User: The target is an SseB protein N-terminal domain-containing protein from Streptomyces: MPLTEEIADMYAYEGDPAALIGEFRRTSVLVPVSDDALMTAEWGGIRWLYAFTDEDALNRFALTRGSAPETRWQYVSALGARLLDVVVPAVQGPAGVALDAGSEQGMLFPPAPGIVPDSVAVRTDDGDQAPPDPAAATRPGGERI

The starting design is a 63-residue minibinder: SDIEKFVKEFGGAAYFLVFWFKESGLKYTKEEVKKIAKLVLSKSKDEDEKKFLREVLKELAKQ

Backbone model:
């Protein structure tokens, strides 16, 4: 099943997250580059790598970012698996992939166990960090108790 | 605000950040998840999506 159909199934509440991840890993996606660096955005303490299923999706996103219609962003092609297994671990701090940002059916692949290598995954309940101490815990954002 | 920019740039994908928080156990900040969930809930026209988001907000409020 193509990646776009797996995403549509998620939006229809008939999706399978494991199948979605597997299909993304086998899919070649367009990864925008600027000044020899990958295009990213930081939000929520996570660095999001932008990726696009095709040039139309990339160009629509470029327009939402205020680019002129005639501007063509440079990109490279990469397998989703390469993004998750190689590129994400190379980023400082937690990183994920934002696929087809700005579209009606985009998808996020966050730095969670089962999505990125365990060595760089952000865990919800790690035994080494298991007792939450809201006053002393180093968490992104301003959780307070 | 940063949350409004996030929702604008990611479109429908913002719902899946909340989904992954609940289903995958990913935790980085409860306040950011609350803000995203409230914003997506306010714009949703899908009753199943609304029900899921209300459940997430209810769980976060117990903490």
């Amino acid at each position: 099943m193509p990646l776009t159909e797996e995403i549509a199934d998620m939006y229809a509440y008939e999706g399978d997250p494991a199948a979605l991840i597997g299909e993304f890993r086998r899919t070649s996606v367009l990864v925008p580059v600027s000044d020899d660096a990958l295009m990213t955005a930081e939000w929520g303490g996570i660095r999001w790598l932008y990726a696009f299923t095709d040039e139309d999706a990339l160009n629509r996103f470029a327009l939402t970012r205020g680019s002129a219609p005639e501007t063509r962003w440079q990109y490279v092609s990469a397998l989703g698996a390469r993004l998750l297994d190689v590129v994400v671990p190379a980023v400082q701090g937690p990183a994920g992939v934002a696929l087809d940002a700005g579209s009606e059916q985009g998808m996020l692949f966050p730095p969670a166990p089962g999505i990125v290598p365990d060595s760089v995954a952000v865990r919800t309940d790690d035994g080494d960090q298991a007792p939450p101490d809201p006053a002393a815990a180093t968490r992104p954002g301003g959780e307070r108790i | 605000s940063d949350i409004e920019k996030f929702v604008k740039e990611f479109g429908g994908a913002a719902y899946f950040l909340v989904f992954w928080f609940k289903e995958s156990g990913l935790k980085y900040t409860k306040e950011e998840v609350k803000k995203i969930a409230k914003l997506v809930l306010s714009k949703s026209k899908d009753e199943d999506e609304k029900k899921f988001l209300r459940e997430v907000l209810k769980e976060l409020a117990k903490q």

Where does it sit?

Model: Its first helix lies against the target's Trp43 and Tyr50. Its second runs across target Met10, Tyr11, Pro17 and the stretch from Gly106 to Pro110. The following loop reaches target Val122 and Thr124, while the third helix meets Trp43 and Gly44 and the fourth meets Tyr13. All structures and binding outcomes here are computed predictions, with no assay behind them. Each mutant is compared with the parent, the best design so far.

User: Does Y28D favour binding or disfavour it?

Model: Neither, the prediction suggests. Binder Tyr28, in the loop after the second helix, only grazes target Gly44 and Ile46, and aspartate just brushes Val122 instead. Binder Glu49 also stops packing on target Tyr13. The ring seems to contribute little in this parent, which stays as it is.

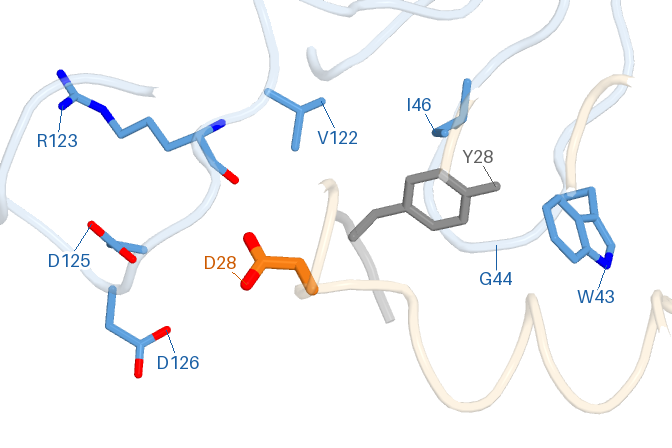
Y28D near target Gly44, Ile46 and Val122, with the old side chain gray, the new one orange and target residues blue. Here and below, any dashes link polar atoms that lie close in one sampled model; the text follows the consensus of the predictions, so the two can differ.

User: Estimate whether G25A improves, impairs or maintains binding.

Model: It likely impairs it. Binder Gly25, in the same loop, makes a backbone hydrogen bond with target Thr124. With alanine, the model cannot place the binder reliably. Glycine allows backbone angles that other residues find costly, so this turn may need that freedom. Gly25 stays.

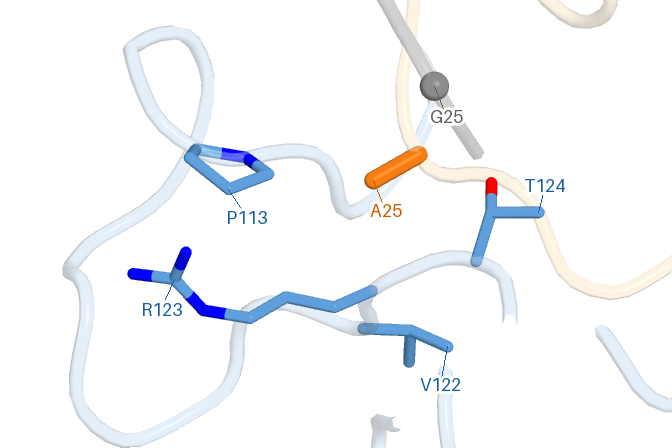
G25A with target Pro113, Val122, Arg123 and Thr124.

User: Is binding lost with A13Y?

Model: Yes, predicted binding declines. Binder Ala13, early in the second helix, nestles against target Gly106, Met107 and Leu108, and its backbone hydrogen-bonds to Tyr11. The mutant has no dependable pose, so its contacts are unknown. A ring is probably too bulky where the helix comes this close, and the parent keeps alanine.

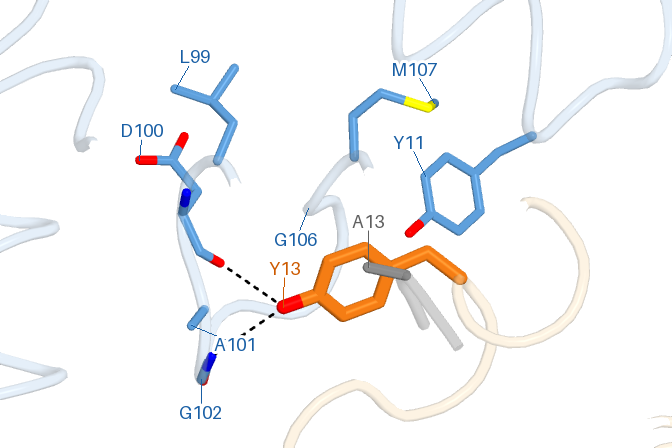
A13Y with target Tyr11, Gly106 and Met107.

User: Does D48K help binding or hinder it?

Model: It is predicted to help. Position 48, in the binder's fourth helix, rests on target Tyr13 as either residue. Binder Asp46 now packs there too, while binder Glu49 loses its backbone hydrogen bond to that tyrosine. The contacts leave the gain unexplained, though a positive charge may suit this acidic target. This becomes the parent.

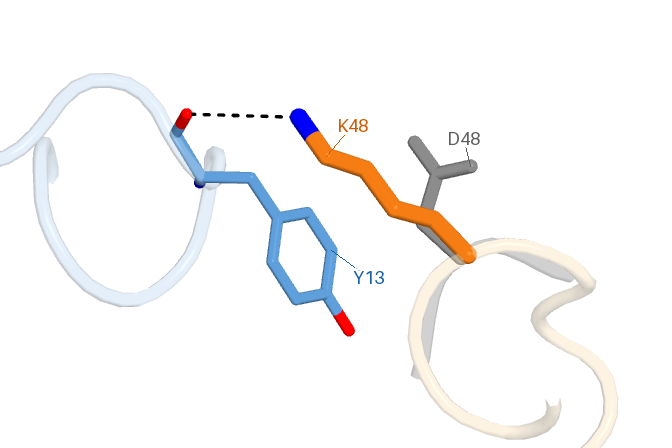
D48K beside target Tyr13.

User: What is the estimate for E32Y+E49A?

Model: Binding likely improves. In the binder's third helix, Glu32 lies against target Trp43, whereas tyrosine packs on Gly44 and hydrogen-bonds to its backbone. Binder position 49 only skims target Tyr13 either way. Binder Asp2 and Phe10 gain contact with target Trp43 as Ile3 loses it, Asp46 gains a hydrogen bond to target Tyr13, and Tyr28 leaves target Gly45 and Val122. Neither change can be credited alone, and both carry forward.

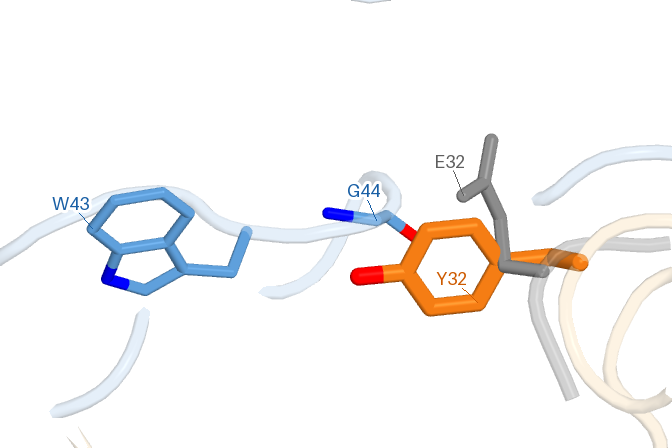
E32Y with target Trp43 and Gly44.

User: Is binding lost with A13R?

Model: Yes, it falls sharply in the prediction. Arginine replaces the methyl group tucked against target Gly106, Met107 and Leu108, and the binder's placement becomes uncertain. Two large side chains of different chemistry have now fared poorly here, which suggests a shortage of room. Binder Ala13 stays.

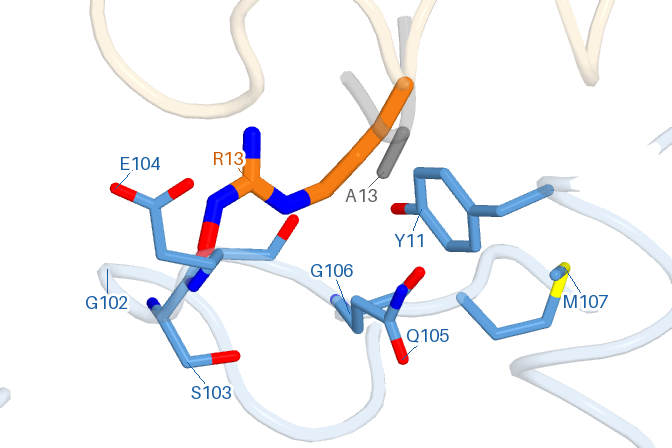
A13R with target Tyr11, Gly106 and Met107.

User: Does W20Y favour binding or disfavour it?

Model: The model strongly disfavours it. Binder Trp20, in the second helix, spans target Pro17, Ile21, Pro110 and Ile115 and hydrogen-bonds to the backbone of Leu108. Tyrosine keeps only Pro110, and binder Glu9 stops packing on target Tyr50. The smaller ring apparently cannot both fill this hydrophobic pocket and replace the bond from the indole NH. Trp20 is retained.

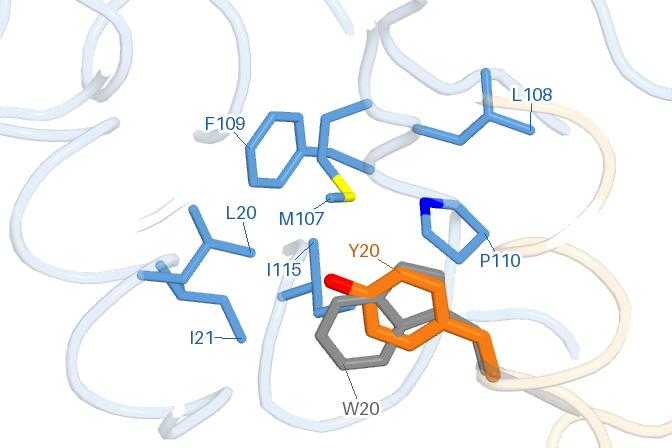
W20Y with target Ile21, Leu108, Pro110 and Ile115.

User: Would K5R improve, impair or maintain binding?

Model: It likely maintains it. Both long, positive side chains reach from the binder's first helix to lie on target Trp43. Binder Leu17 picks up target Leu108, and binder Leu26 lets go of target Ala112. The two residues seem to do the same job, so the parent is unchanged.

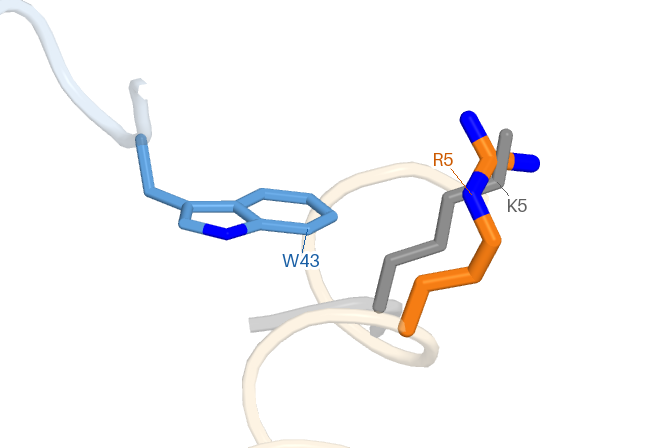
K5R beside target Trp43.

User: Is binding lost with F19M+D46E?

Model: Yes, the model expects a large decline. Binder Phe19, in the second helix, covers target Met10 and Pro17, but methionine reaches only Met10. In the loop before the binder's fourth helix, Glu46 still touches target Tyr13 but lacks the hydrogen bond Asp46 makes. New packing of binder Leu26 on target Val122 and binder Ala49 on target Tyr13 does not compensate. Either change could be responsible, and neither is kept.

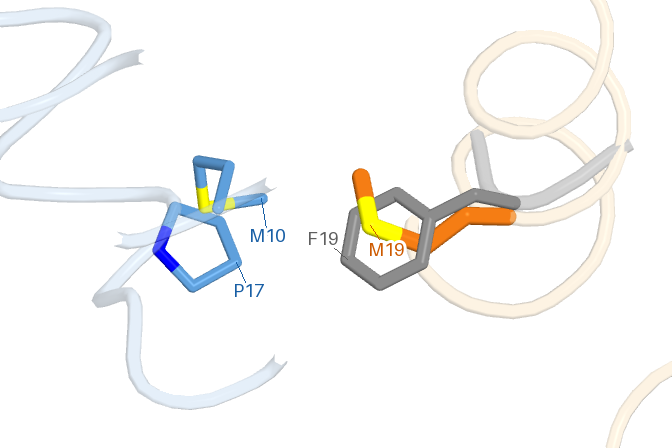
F19M with target Met10 and Pro17.

User: Is F16Y favourable or unfavourable?

Model: Favourable, by the prediction. In the binder's second helix, Tyr16 keeps the phenylalanine's packing on target Met10, Tyr11 and Met107 and adds hydrogen bonds to the backbones of Met10 and Tyr11. The hydroxyl plausibly finds polar partners without disturbing the ring. Nearby, binder Phe10 and Gly12 gain backbone bonds to target Gly102 and Ser103, although binder Ala13 loses its bond to target Tyr11. This is the new parent.

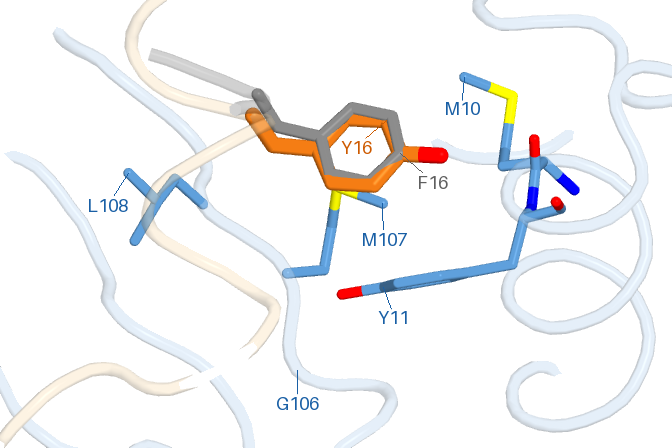
F16Y with target Met10, Tyr11 and Met107.

User: Estimate the effect of E9V.

Model: It likely impairs binding severely. Binder Glu9, in the first helix, hydrogen-bonds to target Tyr50, touches Phe61 and makes a backbone bond with Gly102. Valine keeps the last two, but the pose shifts. Binder Lys5 leaves target Trp43 as Ile36 meets it, and binder Trp20 and Tyr28 lose packing on target Leu108 and Gly45. The cost may lie in that rearrangement as much as in the missing bond. The parent keeps Glu9.

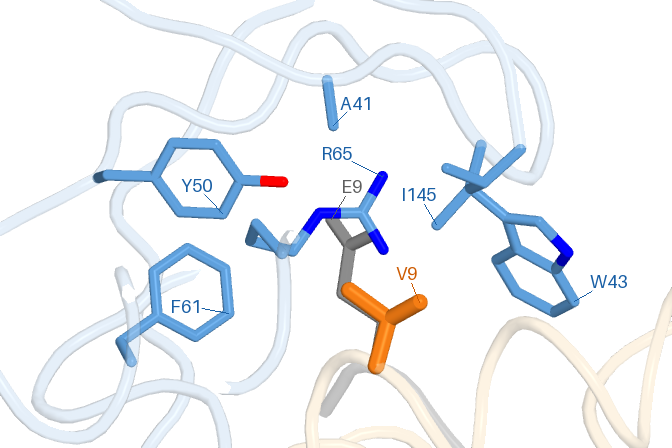
E9V with target Trp43, Tyr50, Phe61 and Arg65.

User: Is binding lost with E9R+F10Y+E23D+Y32F?

Model: Yes, predicted binding drops steeply, and no trustworthy pose emerges. On the binder, Arg9 puts a positive charge near target Arg65, and Tyr10 brings a hydroxyl to where phenylalanine packs among target Trp43, Trp48, Tyr50, Ala98 and Leu108. Phe32 removes a hydroxyl beside target Gly44, while Asp23 replaces a second-helix residue with no stable target contact. Repulsion or crowding is plausible, but the effects cannot be separated. All four are dropped.

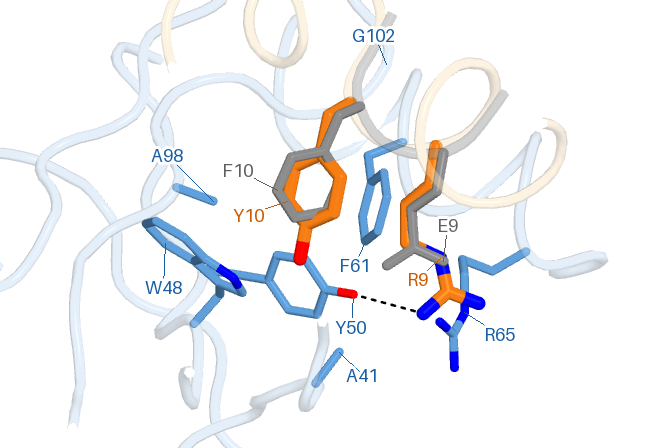
F10Y and E9R with target Trp48, Tyr50, Arg65 and Ala98.

User: Does F10M favour binding or disfavour it?

Model: It favours it in the model. In the binder's first helix, methionine keeps target Trp48, Tyr50, Ala98 and the backbone bond to Gly102, but gives up Trp43 and Leu108. Binder Phe6 now reaches target Trp48, and binder Glu9 packs on target Trp43 and Tyr50. A flexible hydrophobic side chain may let its neighbours settle closer. The change joins the parent.

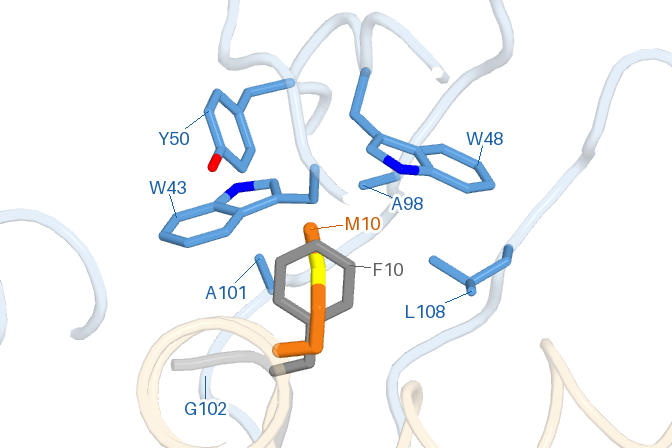
F10M with target Trp43, Trp48, Tyr50 and Ala98.

User: Would F19I improve, impair or maintain binding?

Model: A large impairment is likely. Isoleucine loses the binder ring's hold on target Met10 and Pro17 and merely grazes Ala137. Binder Tyr16 loses its bond to target Tyr11, and Phe6 and Glu9 lose packing too, despite a new salt bridge from binder Lys27 to target Asp125. Like methionine, isoleucine misses Pro17, suggesting this patch needs a broad ring. Phe19 stays.

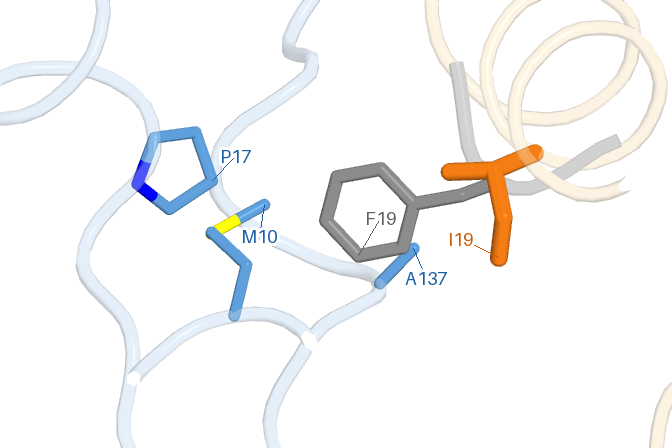
F19I with target Met10, Pro17 and Ala137.

User: Is binding lost with L26V?

Model: Yes, it is predicted to weaken. Binder Leu26, in the loop after the second helix, lies along target Pro110, Pro111 and Ala112, and valine misses Pro111. Binder Phe6 and Glu23 lose target Trp48 and Pro17, while binder Tyr28 trades target Gly45 for Ile46. Valine is probably too short for this nonpolar ledge, so leucine remains.

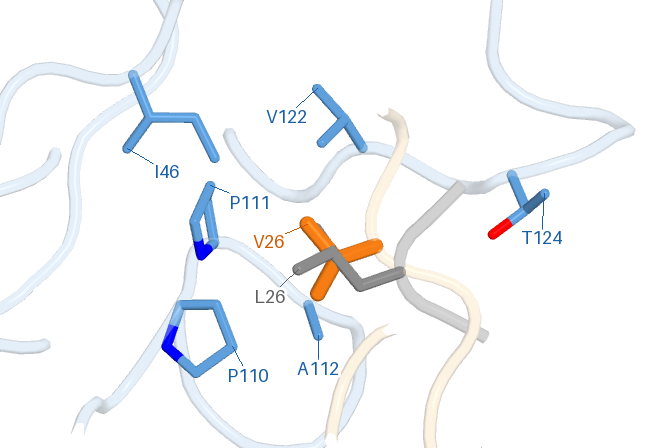
L26V with target Pro110, Pro111 and Ala112.

User: Does D2E+K5E+E9V+T29P favour binding or disfavour it?

Model: The prediction favours it. In the binder's first helix, Glu2 packs on target Trp43, which aspartate hardly reaches, and hydrogen-bonds to the Gly44 backbone. Glu5 lies on Trp43 as lysine does. Val9 gives up the hydrogen bond to target Tyr50 and a salt bridge to Arg65, but keeps the packing on Trp43, Tyr50 and Phe61 and the backbone bond to Gly102. In the binder's loop, Thr29 brushes target Gly44, whereas proline makes no lasting contact, and Lys27 gains target Val122 and Arg123.

E9V alone is strongly disfavoured in an earlier parent, so its effect seems to depend on its surroundings, perhaps binder Met10 or the accompanying changes. No single change earns the credit, and all four are kept.

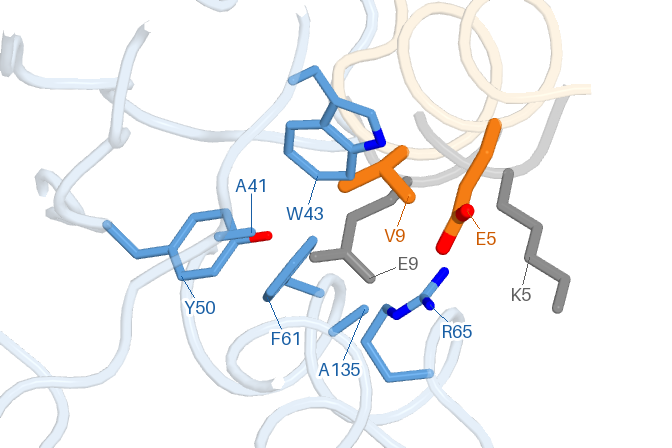
E9V and K5E with target Trp43, Tyr50, Phe61 and Arg65.

User: Which design is best overall?

Model: That last mutant, which has a confidently modelled interface and is predicted to bind far better than the start. It carries D2E+K5E+E9V+F10M+F16Y+T29P+E32Y+D48K+E49A: SEIEEFVKVMGGAAYYLVFWFKESGLKYPKEYVKKIAKLVLSKSKDEKAKKFLREVLKELAKQ

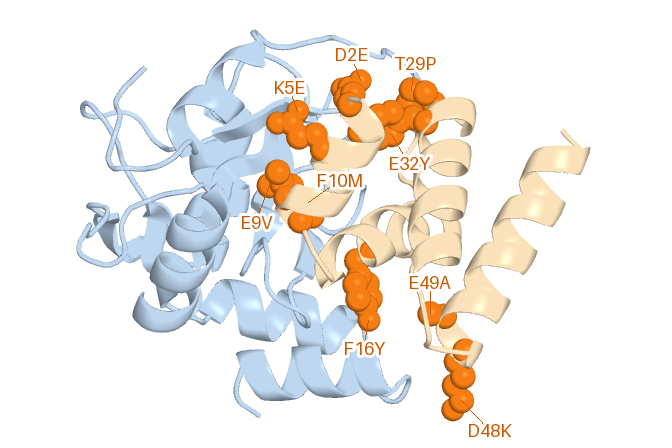
The final complex, with the target pale blue, the binder pale orange and side chains that differ from the start as orange spheres.

User: What does this target want from a binder?

Model: The predictions favour a second helix with small Ala13 against target Gly106 to Leu108, Tyr16 bonding to the backbone of target Met10, Phe19 over target Met10 and Pro17, and Trp20 in the pocket by target Pro110. In the next loop they favour Gly25 and the reach of Leu26.

Around target Trp43, Trp48 and Tyr50, they favour hydrophobic packing from the first helix, with methionine preferred to phenylalanine at binder position 10. Lys48 is preferred to aspartate beside target Tyr13. Binder Glu2, Glu5, Val9, Pro29, Tyr32 and Ala49 have support only in combination.

The predictions argue against bulk at binder position 13, smaller or non-aromatic side chains at 19 and 20, alanine at 25, valine at 26, and assuming that valine at 9 suits every parent.